Engineer: The target is a MerR family transcriptional regulator: MKQENYISIKTFCECYGIGESFVYSMYEYEILQIAYEQDEGKLHVEDLPLLEKMVRLHKELDINPEGIQAIHHLLGQVESLQEEVASLKKKLDTLK
The starting design is an antibody Fv: VH: QVQLQQSGPRLVRPSQTLSLTCAISGDSVSKPLVAWSWIRQSPSRGLEWLGRTIMLGEWFNYYAVSVKSRITVNPDTSRNQFTLQLNSVTPEDTALYYCARSLDENNRRRTFEYWGQGTLVTVSS VL: QSALTQPASVSGSPGQSITISCTGTSSIIVNGDSVSWYQQHPDKAPKVLLYDVSKRHSGVSSRFSGSKSGNTASLTISGLQAEDQADYHCSSLLIARGIVFGGGTKLTVL

This is the structural model for those sequences.
Amino acid sequence: MKQENYISIKTFCECYGIGESFVYSMYEYEILQIAYEQDEGKLHVEDLPLLEKMVRLHKELDINPEGIQAIHHLLGQVESLQEEVASLKKKLDTLK
Amino acid sequence: QVQLQQSGPRLVRPSQTLSLTCAISGDSVSKPLVAWSWIRQSPSRGLEWLGRTIMLGEWFNYYAVSVKSRITVNPDTSRNQFTLQLNSVTPEDTALYYCARSLDENNRRRTFEYWGQGTLVTVSS
Amino acid sequence: QSALTQPASVSGSPGQSITISCTGTSSIIVNGDSVSWYQQHPDKAPKVLLYDVSKRHSGVSSRFSGSKSGNTASLTISGLQAEDQADYHCSSLLIARGIVFGGGTKLTVL
């Protein structure tokens, strides 16, 4: 059923011991998307691994939401570089 | 067809509150996941986003740091409108004020699809 | 100064192509696909042209295109027409700054 792919923001926050304001900050910084289902905002389960990482940065390393926004940007840059390295390795293999 | 119609006073004295209204037709202020924003424009600062409100099951507001301590954006579902209140104005708040609705697509709150006609507000004594 | 820098003015003749740049002024400036472009004629509200760097809003001519390289986004107008004479604004979601607009570029069609 469609509900299997979504979790309410309240349920997520209760499970991870985090305030709802944290999730709304991640939404505001466009780090995650919120779906609107049954008159409330919900999180898609595919986004949970990213959000769990952000919660760990906040809770375990005391990084504020603005710092998490910066980290998310830097991770995007790392991903882009990893894609470039993969492309260059593919080119190197074709030279053999 | 979405239209935004602005109203409000054009002259405000320093230290008073600037109040503007944006009436919506062809859409609902309660539409989820779209941002209802206020943006101003002045020769010295250009276009400046001030703040917004979003329906996410409840109303969620977010404001620019530069005005955060003075600004309130309020939806009014009974009249299908939203308002700007900016407290303690100074002459530096003199600007052309716009209301705007974001794109209807997910995570596109940063892009303004529909704009009001603009209201020039002068702050002077 | 805006955190997004645009040239103050550009000019071109009908039929030419012109490009307007939008460059961030901090080390973490233009994040991902957050760049939008607006056209503003005198005494009118801005009108969205592009969002997410290169996506054209509904009804916008294919003469308008966008790209990004590093911290610089570009709006290109091909086949320049007299009605393209206007102010052009970029915007982006900047880290710790929220939504920021560039200073604007006045395009003159000669």
């Amino acid at each position: 059923m469609k509900q299997e792919n979504y979790i309410s923001i309240k349920t997520f926050c209760e499970c991870y011991g985090i305030g709802e304001s944290f999730v709304y900050s991640m939404y505001e910084y466009e780090i995650l998307q919120i779906a609107y289902e049954q008159d409330e905002g919900k999180l898609h389960v595919e986004d949970l691994p990213l959000l769990e990482k952000m919660v760990r940065l906040h809770k375990e390393l005391d990084i504020n939401p603005e710092g998490i926004q910066a980290i998310h940007h830097l991770l995007g840059q790392v991903e882009s570089l990893q894609e470039e390295v993969a492309s260059l390795k593919k080119k190197l293999d074709t030279l053999k | 067809q979405v239209q935004l119609q602005q109203s409000g006073p054009r002259l405000v004295r320093p230290s008073q509150t600037l109040s503007l209204t944006c009436a919506i037709s062809g859409d609902s202020v309660s539409k989820p996941l779209v941002a209802w924003s206020w943006i101003r424009q002045s020769p010295s600062r250009g276009l400046e986003w001030l703040g917004r409100t979003i329906m996410l099951g409840e109303w969620f507001n977010y404001y620019a740091v530069s005005v955060k301590s003075r600004i309130t954006v309020n939806p009014d579902t009974s009249r299908n409108q939203f308002t700007l209140q900016l407290n303690s104005v100074t002459p530096e708040d003199t600007a052309l004020y716009y209301c705007a609705r974001s794109l209807d697509e997910n995570n596109r709150r940063r892009t303004f699809e529909y704009w009001g006609q603009g209201t020039l507000v002068t702050v002077s004594s | 100064q805006s955190a997004l820098t645009q040239p103050a003015s550009v000019s071109g003749s009908p039929g030419q192509s012109i490009t307007i740049s939008c460059t961030g002024t901090s080390s973490i400036i233009v994040n991902g696909d957050s760049v939008s472009w607006y056209q503003q004629h005198p005494d009118k509200a801005p009108k969205v042209l592009l969002y997410d760097v290169s996506k054209r809003h509904s009804g916008v001519s294919s003469r308008f295109s966008g790209s990004k390289s590093g911290n610089t986004a570009s709006l290109t107008i091909s086949g320049l027409q007299a009605e393209d004479q206007a102010d052009y604004h970029c915007s982006s979601l900047l880290i710790a700054r929220g939504i920021v607009f560039g200073g604007g570029t006045k395009l003159t069609v000669l």
How does it sit?

Analyst: Every pose and effect here comes from structure prediction, with no experimental confirmation. H: and L: mark the heavy and light chains, each numbered sequentially, and target residues have no prefix.

CDR-H2 lays H:Leu56 against Tyr24 and Tyr27, while H:Arg52 forms a salt bridge with Glu28. From CDR-H3, H:Arg109 hydrogen-bonds to Tyr27 and H:Arg110 pairs with Glu30. CDR-H1 covers Tyr36, and CDR-L3 reaches the helix bearing Gln69 and His73. Each variant is compared with the template, the best design so far.

Engineer: What do H:Ile54Tyr, H:Gly57Asn and H:Arg108Asn do?

Analyst: They are expected to help, and this becomes the template. In CDR-H2, isoleucine only grazes Tyr27, whereas tyrosine lies against Tyr27 and Glu28 and hydrogen-bonds to the latter. H:Asn57 adds a bond to the Gly41 backbone. Neither residue at H:108 holds a contact, so the CDR-H2 mutations seem the likelier contributors, though none is isolated.

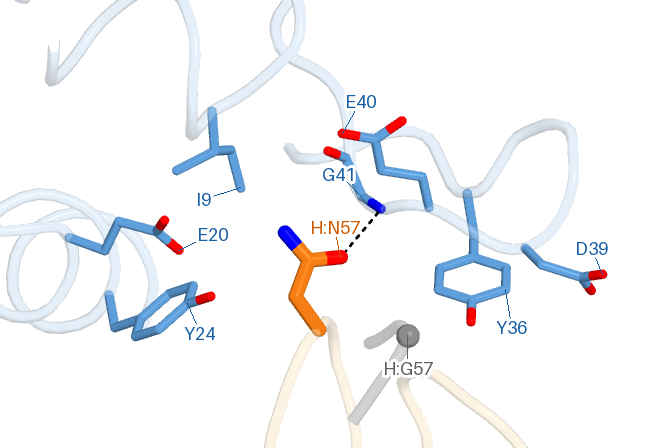
H:Gly57Asn near Tyr24 and Gly41, with the old residue gray, the new one orange and target residues blue. Only one of the repeated predictions is pictured each time, with dashes for its possible hydrogen bonds; some don't hold up in repeat predictions, and the text doesn't count them.

Engineer: And H:Pro32Met, H:Asn57Glu and L:Leu93Ile?

Analyst: By the model, that variant is far less likely to bind. It has no reliable pose, so only the old contacts guide us: H:Pro32 on Tyr36, H:Asn57 on Gly41 and L:Leu93 on Glu30. Glutamate cannot donate a hydrogen bond and may be repelled by nearby Glu40.

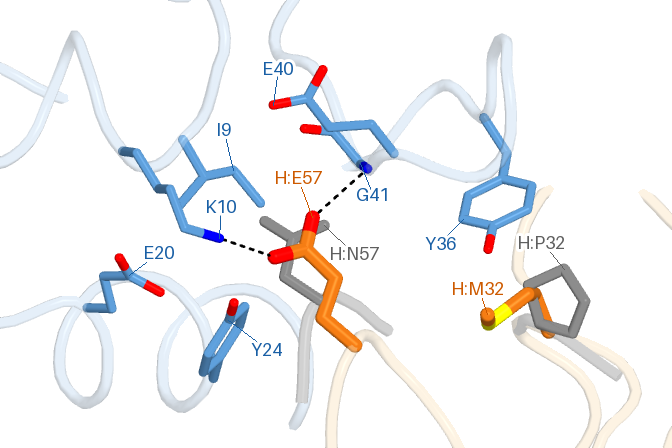
H:Asn57Glu and H:Pro32Met with Tyr36, Glu40 and Gly41.

Engineer: What about H:Leu56Gln with H:Asn107Ile?

Analyst: The pair is expected to hurt badly, and its placement is uncertain. In the template, leucine nestles among Tyr24, Tyr27 and Ile34, and H:Asn107 in CDR-H3 bonds to the Ile34 backbone. Glutamine probably suits that hydrophobic patch poorly, and isoleucine's side chain cannot hydrogen-bond.

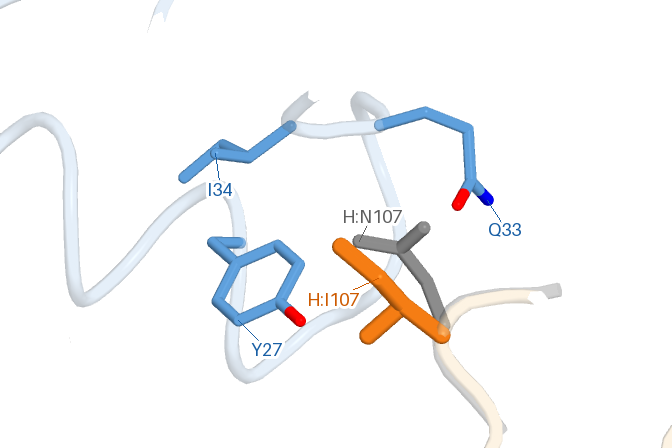
H:Asn107Ile overlaid on the template's pose, with Tyr27, Gln33 and Ile34.

Engineer: H:Asn107Met with H:Arg109Leu?

Analyst: A much weaker binder is expected, with no trustworthy pose. H:Arg109 normally bonds to both the backbone and side chain of Tyr27. Both replacements are nonpolar, which plausibly strips CDR-H3 of its anchoring hydrogen bonds.

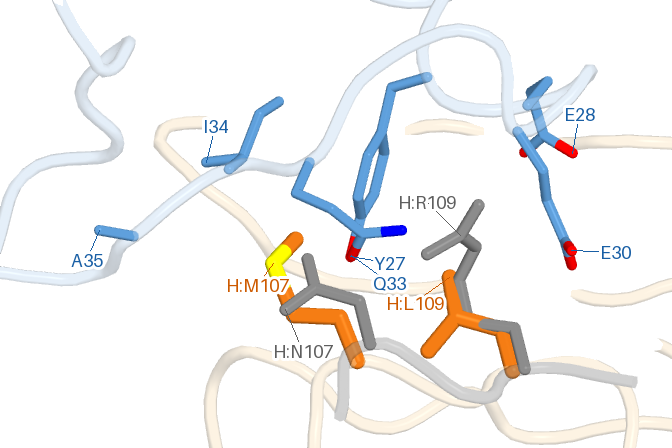
H:Asn107Met and H:Arg109Leu overlaid on the template's pose, near Tyr27 and Ile34.

Engineer: How do H:Leu33Asn and H:Leu56Trp fare?

Analyst: Binding is far less likely, by the model, which cannot settle on a pose. H:Leu33 in CDR-H1 ordinarily rests on Tyr27 and Tyr36. Asparagine may give up that hydrophobic contact, while tryptophan may overfill the space H:Leu56 occupies.

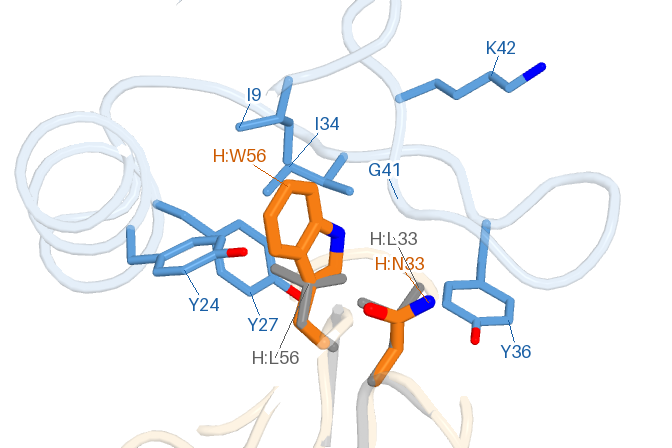
H:Leu56Trp and H:Leu33Asn overlaid on the template's pose, among Tyr24, Tyr27 and Tyr36.

Engineer: And H:Asn57Pro, H:Glu58Lys and H:Asp104Arg?

Analyst: These are expected to hurt. Proline leans on Tyr24 and Tyr36 but loses the Gly41 bond, and lysine drops glutamate's contact with Tyr24. H:104 has no lasting contact either way. The losses apparently outweigh a new bond from the L:Val30 backbone to His73.

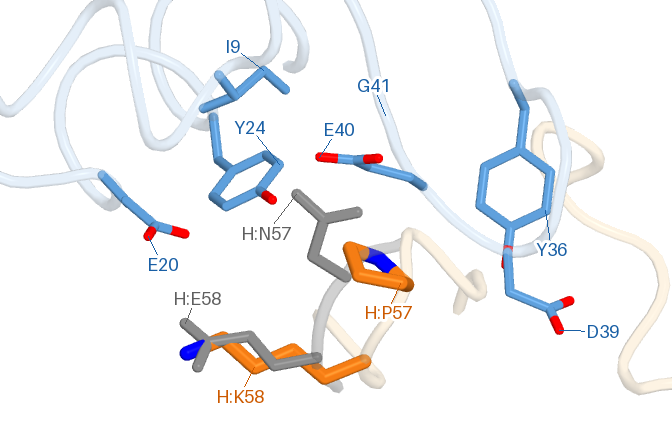
H:Asn57Pro and H:Glu58Lys with Tyr24, Tyr36 and Gly41.

Engineer: What does H:Arg110Gln do alone?

Analyst: It is expected to give a weaker binder. Glutamine still hydrogen-bonds to Glu30, in a target loop, but arginine's salt bridge and packing are gone. That suggests a neutral partner is not enough for this carboxylate.

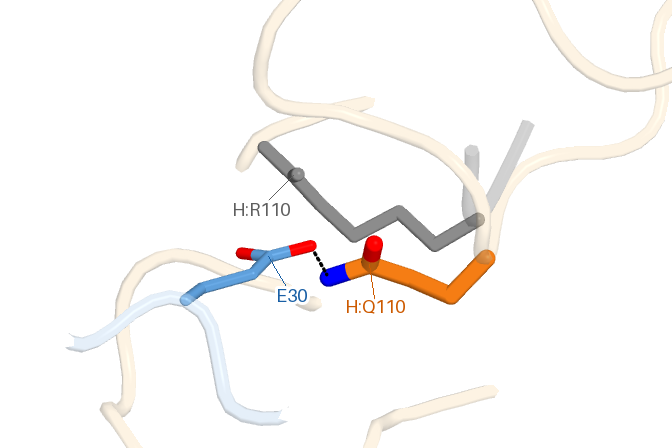
H:Arg110Gln beside Glu30.

Engineer: H:Asn57Gln with L:Val30Gln?

Analyst: The model makes this less likely to bind. One methylene longer, H:Gln57 trades the Gly41 bond for one to Tyr24 and contact with Glu40. In CDR-L1, valine's faint touch on His73 gives way to a bond to Gln77, and the H:Leu56 backbone gains one to Tyr36. The Gly41 bond may matter more than these, but either mutation could be responsible.

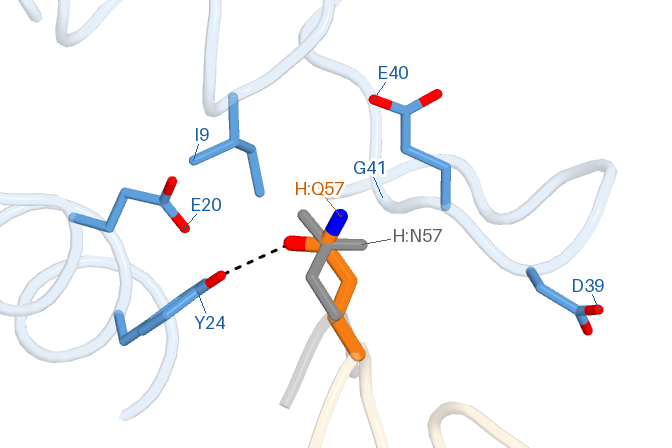
H:Asn57Gln with Tyr24, Glu40 and Gly41.

Engineer: What about H:Leu56Met?

Analyst: That is expected to hurt. Methionine keeps Tyr24, Tyr27 and Ile34 and adds a backbone bond to Tyr36, so the contacts do not explain it. Perhaps branched, less flexible leucine fits better.

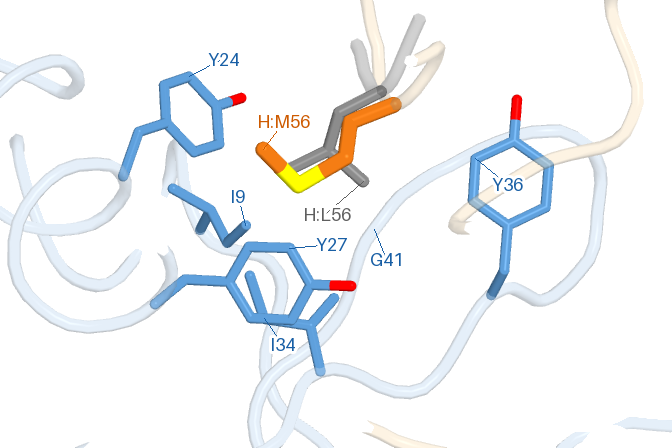
H:Leu56Met among Tyr24, Tyr27, Ile34 and Tyr36.

Engineer: And L:Ile29Leu?

Analyst: It is about as likely to bind, by the model, so the template stays. Packing against His73 fades to a graze, suggesting this CDR-L1 contact contributes little.

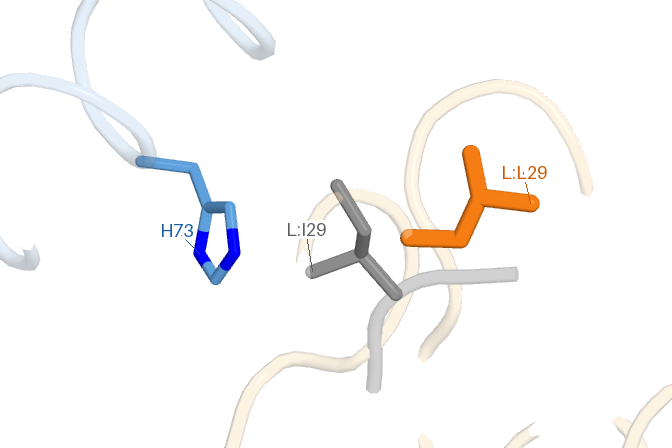
L:Ile29Leu beside His73.

Engineer: H:Leu33Ile with H:Asn108His?

Analyst: This is expected to be a stronger binder, and becomes the template. Direct contacts hardly explain it: isoleucine loses most of leucine's packing, and histidine merely brushes Glu30. Elsewhere, H:Arg52, H:Asn106 and H:Asn107 gain bonds to the backbones of Glu28, Ile34 and Glu30, respectively, so the loops may be seating better.

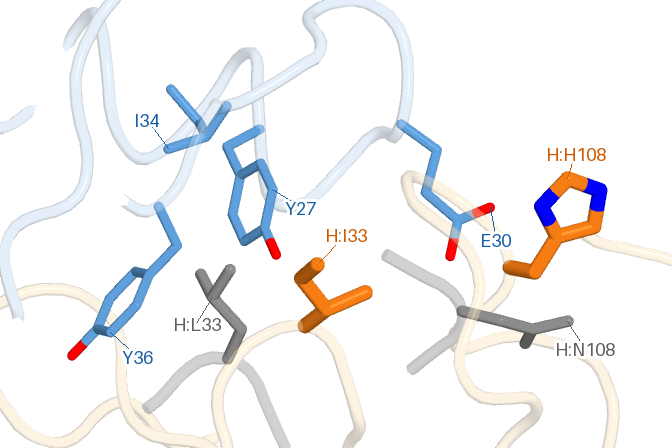
H:Leu33Ile and H:Asn108His with Tyr27, Glu30 and Tyr36.

Engineer: How about H:Asn107Ser, H:Arg109Tyr and L:Leu93Phe?

Analyst: Together they are expected to hurt greatly, leaving no dependable pose. All three original residues touch Glu30, and H:Asn107 bonds to the Glu30 and Leu32 backbones. Serine may fall short of these, and the two rings may crowd the loop.

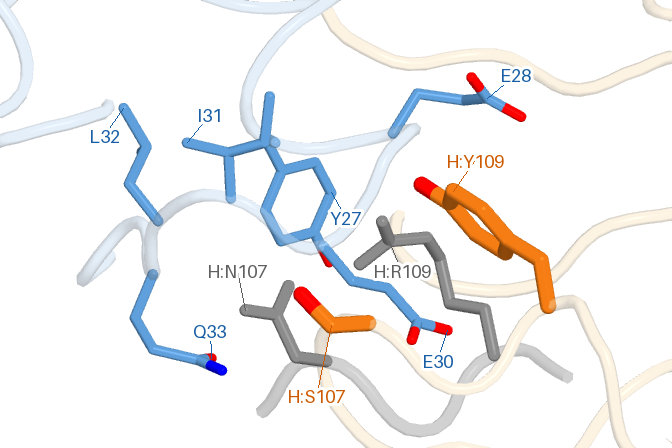
H:Asn107Ser and H:Arg109Tyr with Tyr27, Glu30 and Leu32.

Engineer: And H:Arg109Phe, L:Leu94Ser and L:Ala96Asn?

Analyst: The model finds binding far less likely and the pose uncertain. The two CDR-L3 residues only skim Gln69 in the template, whereas H:Arg109 grips Tyr27 and Glu30. Phenylalanine lacks arginine's side-chain donors, making it the main suspect, though an unproven one.

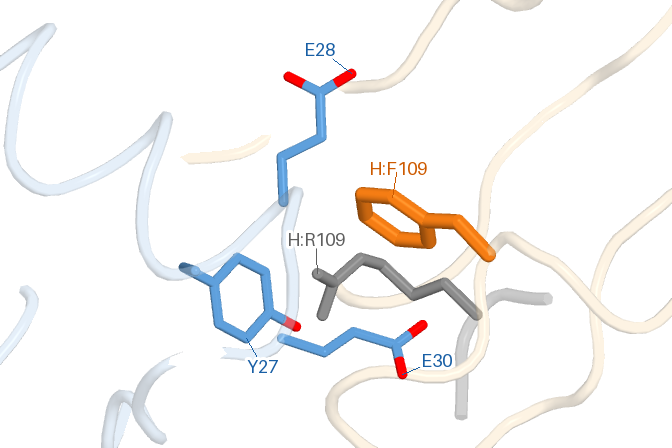
H:Arg109Phe near Tyr27, Glu28 and Glu30.

Engineer: What of H:Met55Tyr, H:Leu56Gln and H:Asn106Arg?

Analyst: That is expected to be a far weaker binder, and cannot be placed reliably. H:Met55 has no stable contact to lose. Glutamine again puts a polar group in leucine's hydrophobic patch, and arginine may be too long to keep H:Asn106's bond to the Ile34 backbone.

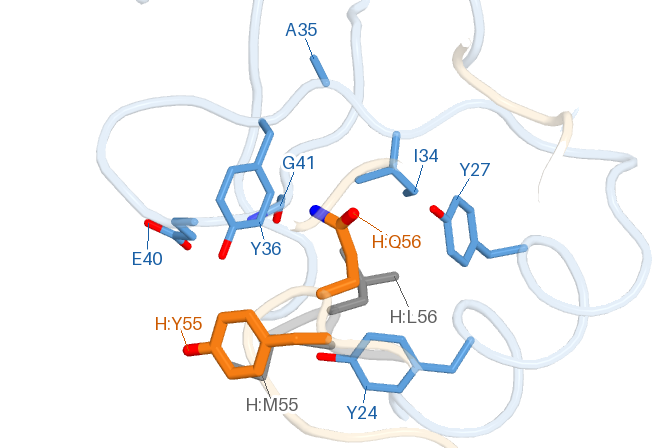
H:Leu56Gln and H:Met55Tyr overlaid on the template's pose, near Tyr24, Tyr27 and Tyr36.

Engineer: H:Arg52Ala with H:Asn57Val?

Analyst: They are expected to hurt severely, and no convincing pose emerges. Alanine cannot form the Glu28 salt bridge, and valine lacks the amide that bonds to Tyr24 and Gly41. Either loss could account for it.

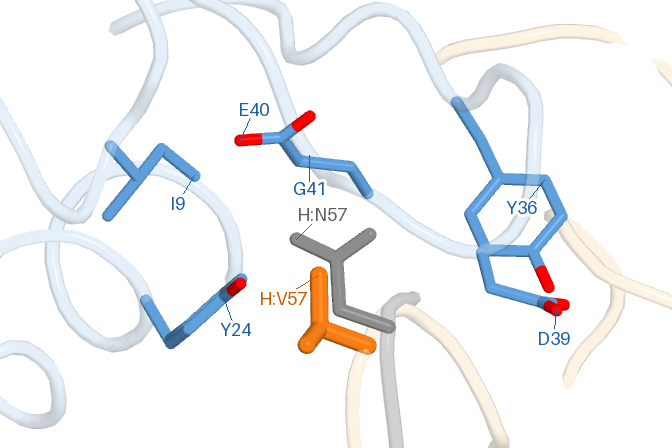
H:Asn57Val with Tyr24 and Gly41.

Engineer: What does H:His108Arg do?

Analyst: By the model it makes binding more likely, so this is the new template, with the starting residue back at H:108. Like histidine, arginine only brushes Glu30. Elsewhere, L:Asn31 gains a bond to His73 and H:Asn107 loses its packing on Gln33. Positive charge near Glu30 may help, but the contacts give no clear cause.

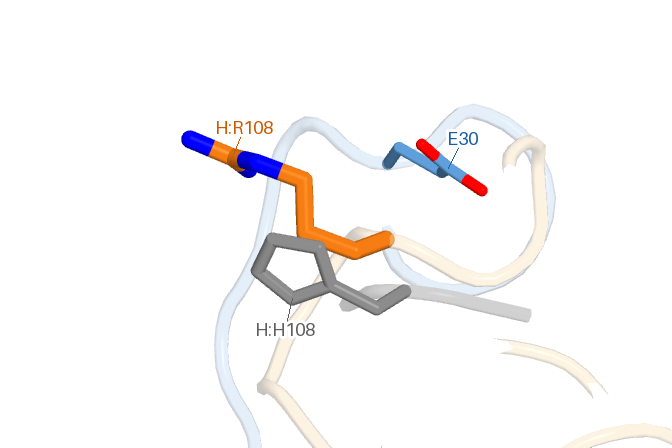
H:His108Arg beside Glu30.

Engineer: And H:Ile33Gly, H:Asn106Lys and L:Ile95Leu?

Analyst: A much weaker binder is expected, with its pose unresolved. H:Ile33 touches the target only lightly, but glycine could loosen CDR-H1. Lysine may forfeit the Ile34 bond, and leucine may disturb L:Ile95's fit against Gln69 and Ala70.

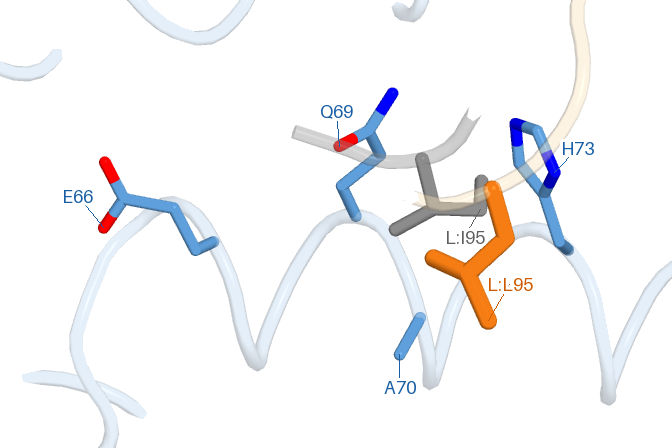
L:Ile95Leu with Gln69, Ala70 and His73.

Engineer: Which design is best overall?

Analyst: The one carrying H:Leu33Ile, H:Ile54Tyr and H:Gly57Asn, which the model makes far more likely to bind than the start, with a confidently predicted interface: VH: QVQLQQSGPRLVRPSQTLSLTCAISGDSVSKPIVAWSWIRQSPSRGLEWLGRTYMLNEWFNYYAVSVKSRITVNPDTSRNQFTLQLNSVTPEDTALYYCARSLDENNRRRTFEYWGQGTLVTVSS VL: QSALTQPASVSGSPGQSITISCTGTSSIIVNGDSVSWYQQHPDKAPKVLLYDVSKRHSGVSSRFSGSKSGNTASLTISGLQAEDQADYHCSSLLIARGIVFGGGTKLTVL

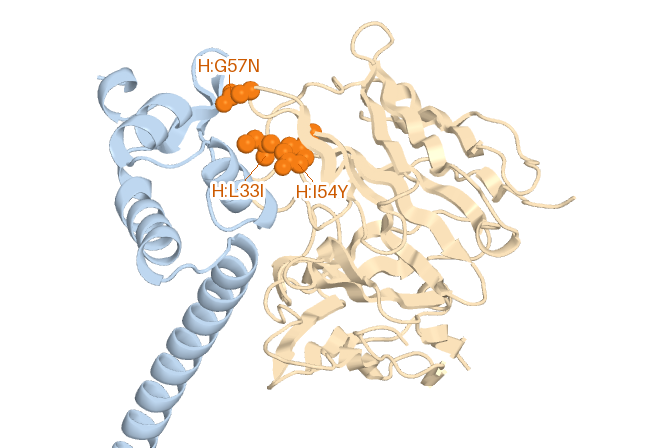
The final complex, target pale blue and binder pale orange, with side chains that differ from the start as orange spheres.

Engineer: What does this target want from a binder?

Analyst: The predictions favor arginines at H:52 and H:110 for Glu28 and Glu30, and at H:109 for Tyr27, with arginine also preferred over histidine at H:108. Around the target's tyrosines, they favor leucine at H:56 and, apparently, tyrosine at H:54, which both packs and hydrogen-bonds. Short amides at H:57, H:106 and H:107 suit the exposed target backbone, while L:Ile95 and L:Asn31 meet the helix from Gln69 to His73.

They argue most directly against neutral glutamine at H:110 and methionine at H:56. From combined mutations, and so less certainly, they also disfavor polar or bulky residues at H:56, hydrophobic or aromatic ones at H:109, and replacing the backbone-binding asparagines.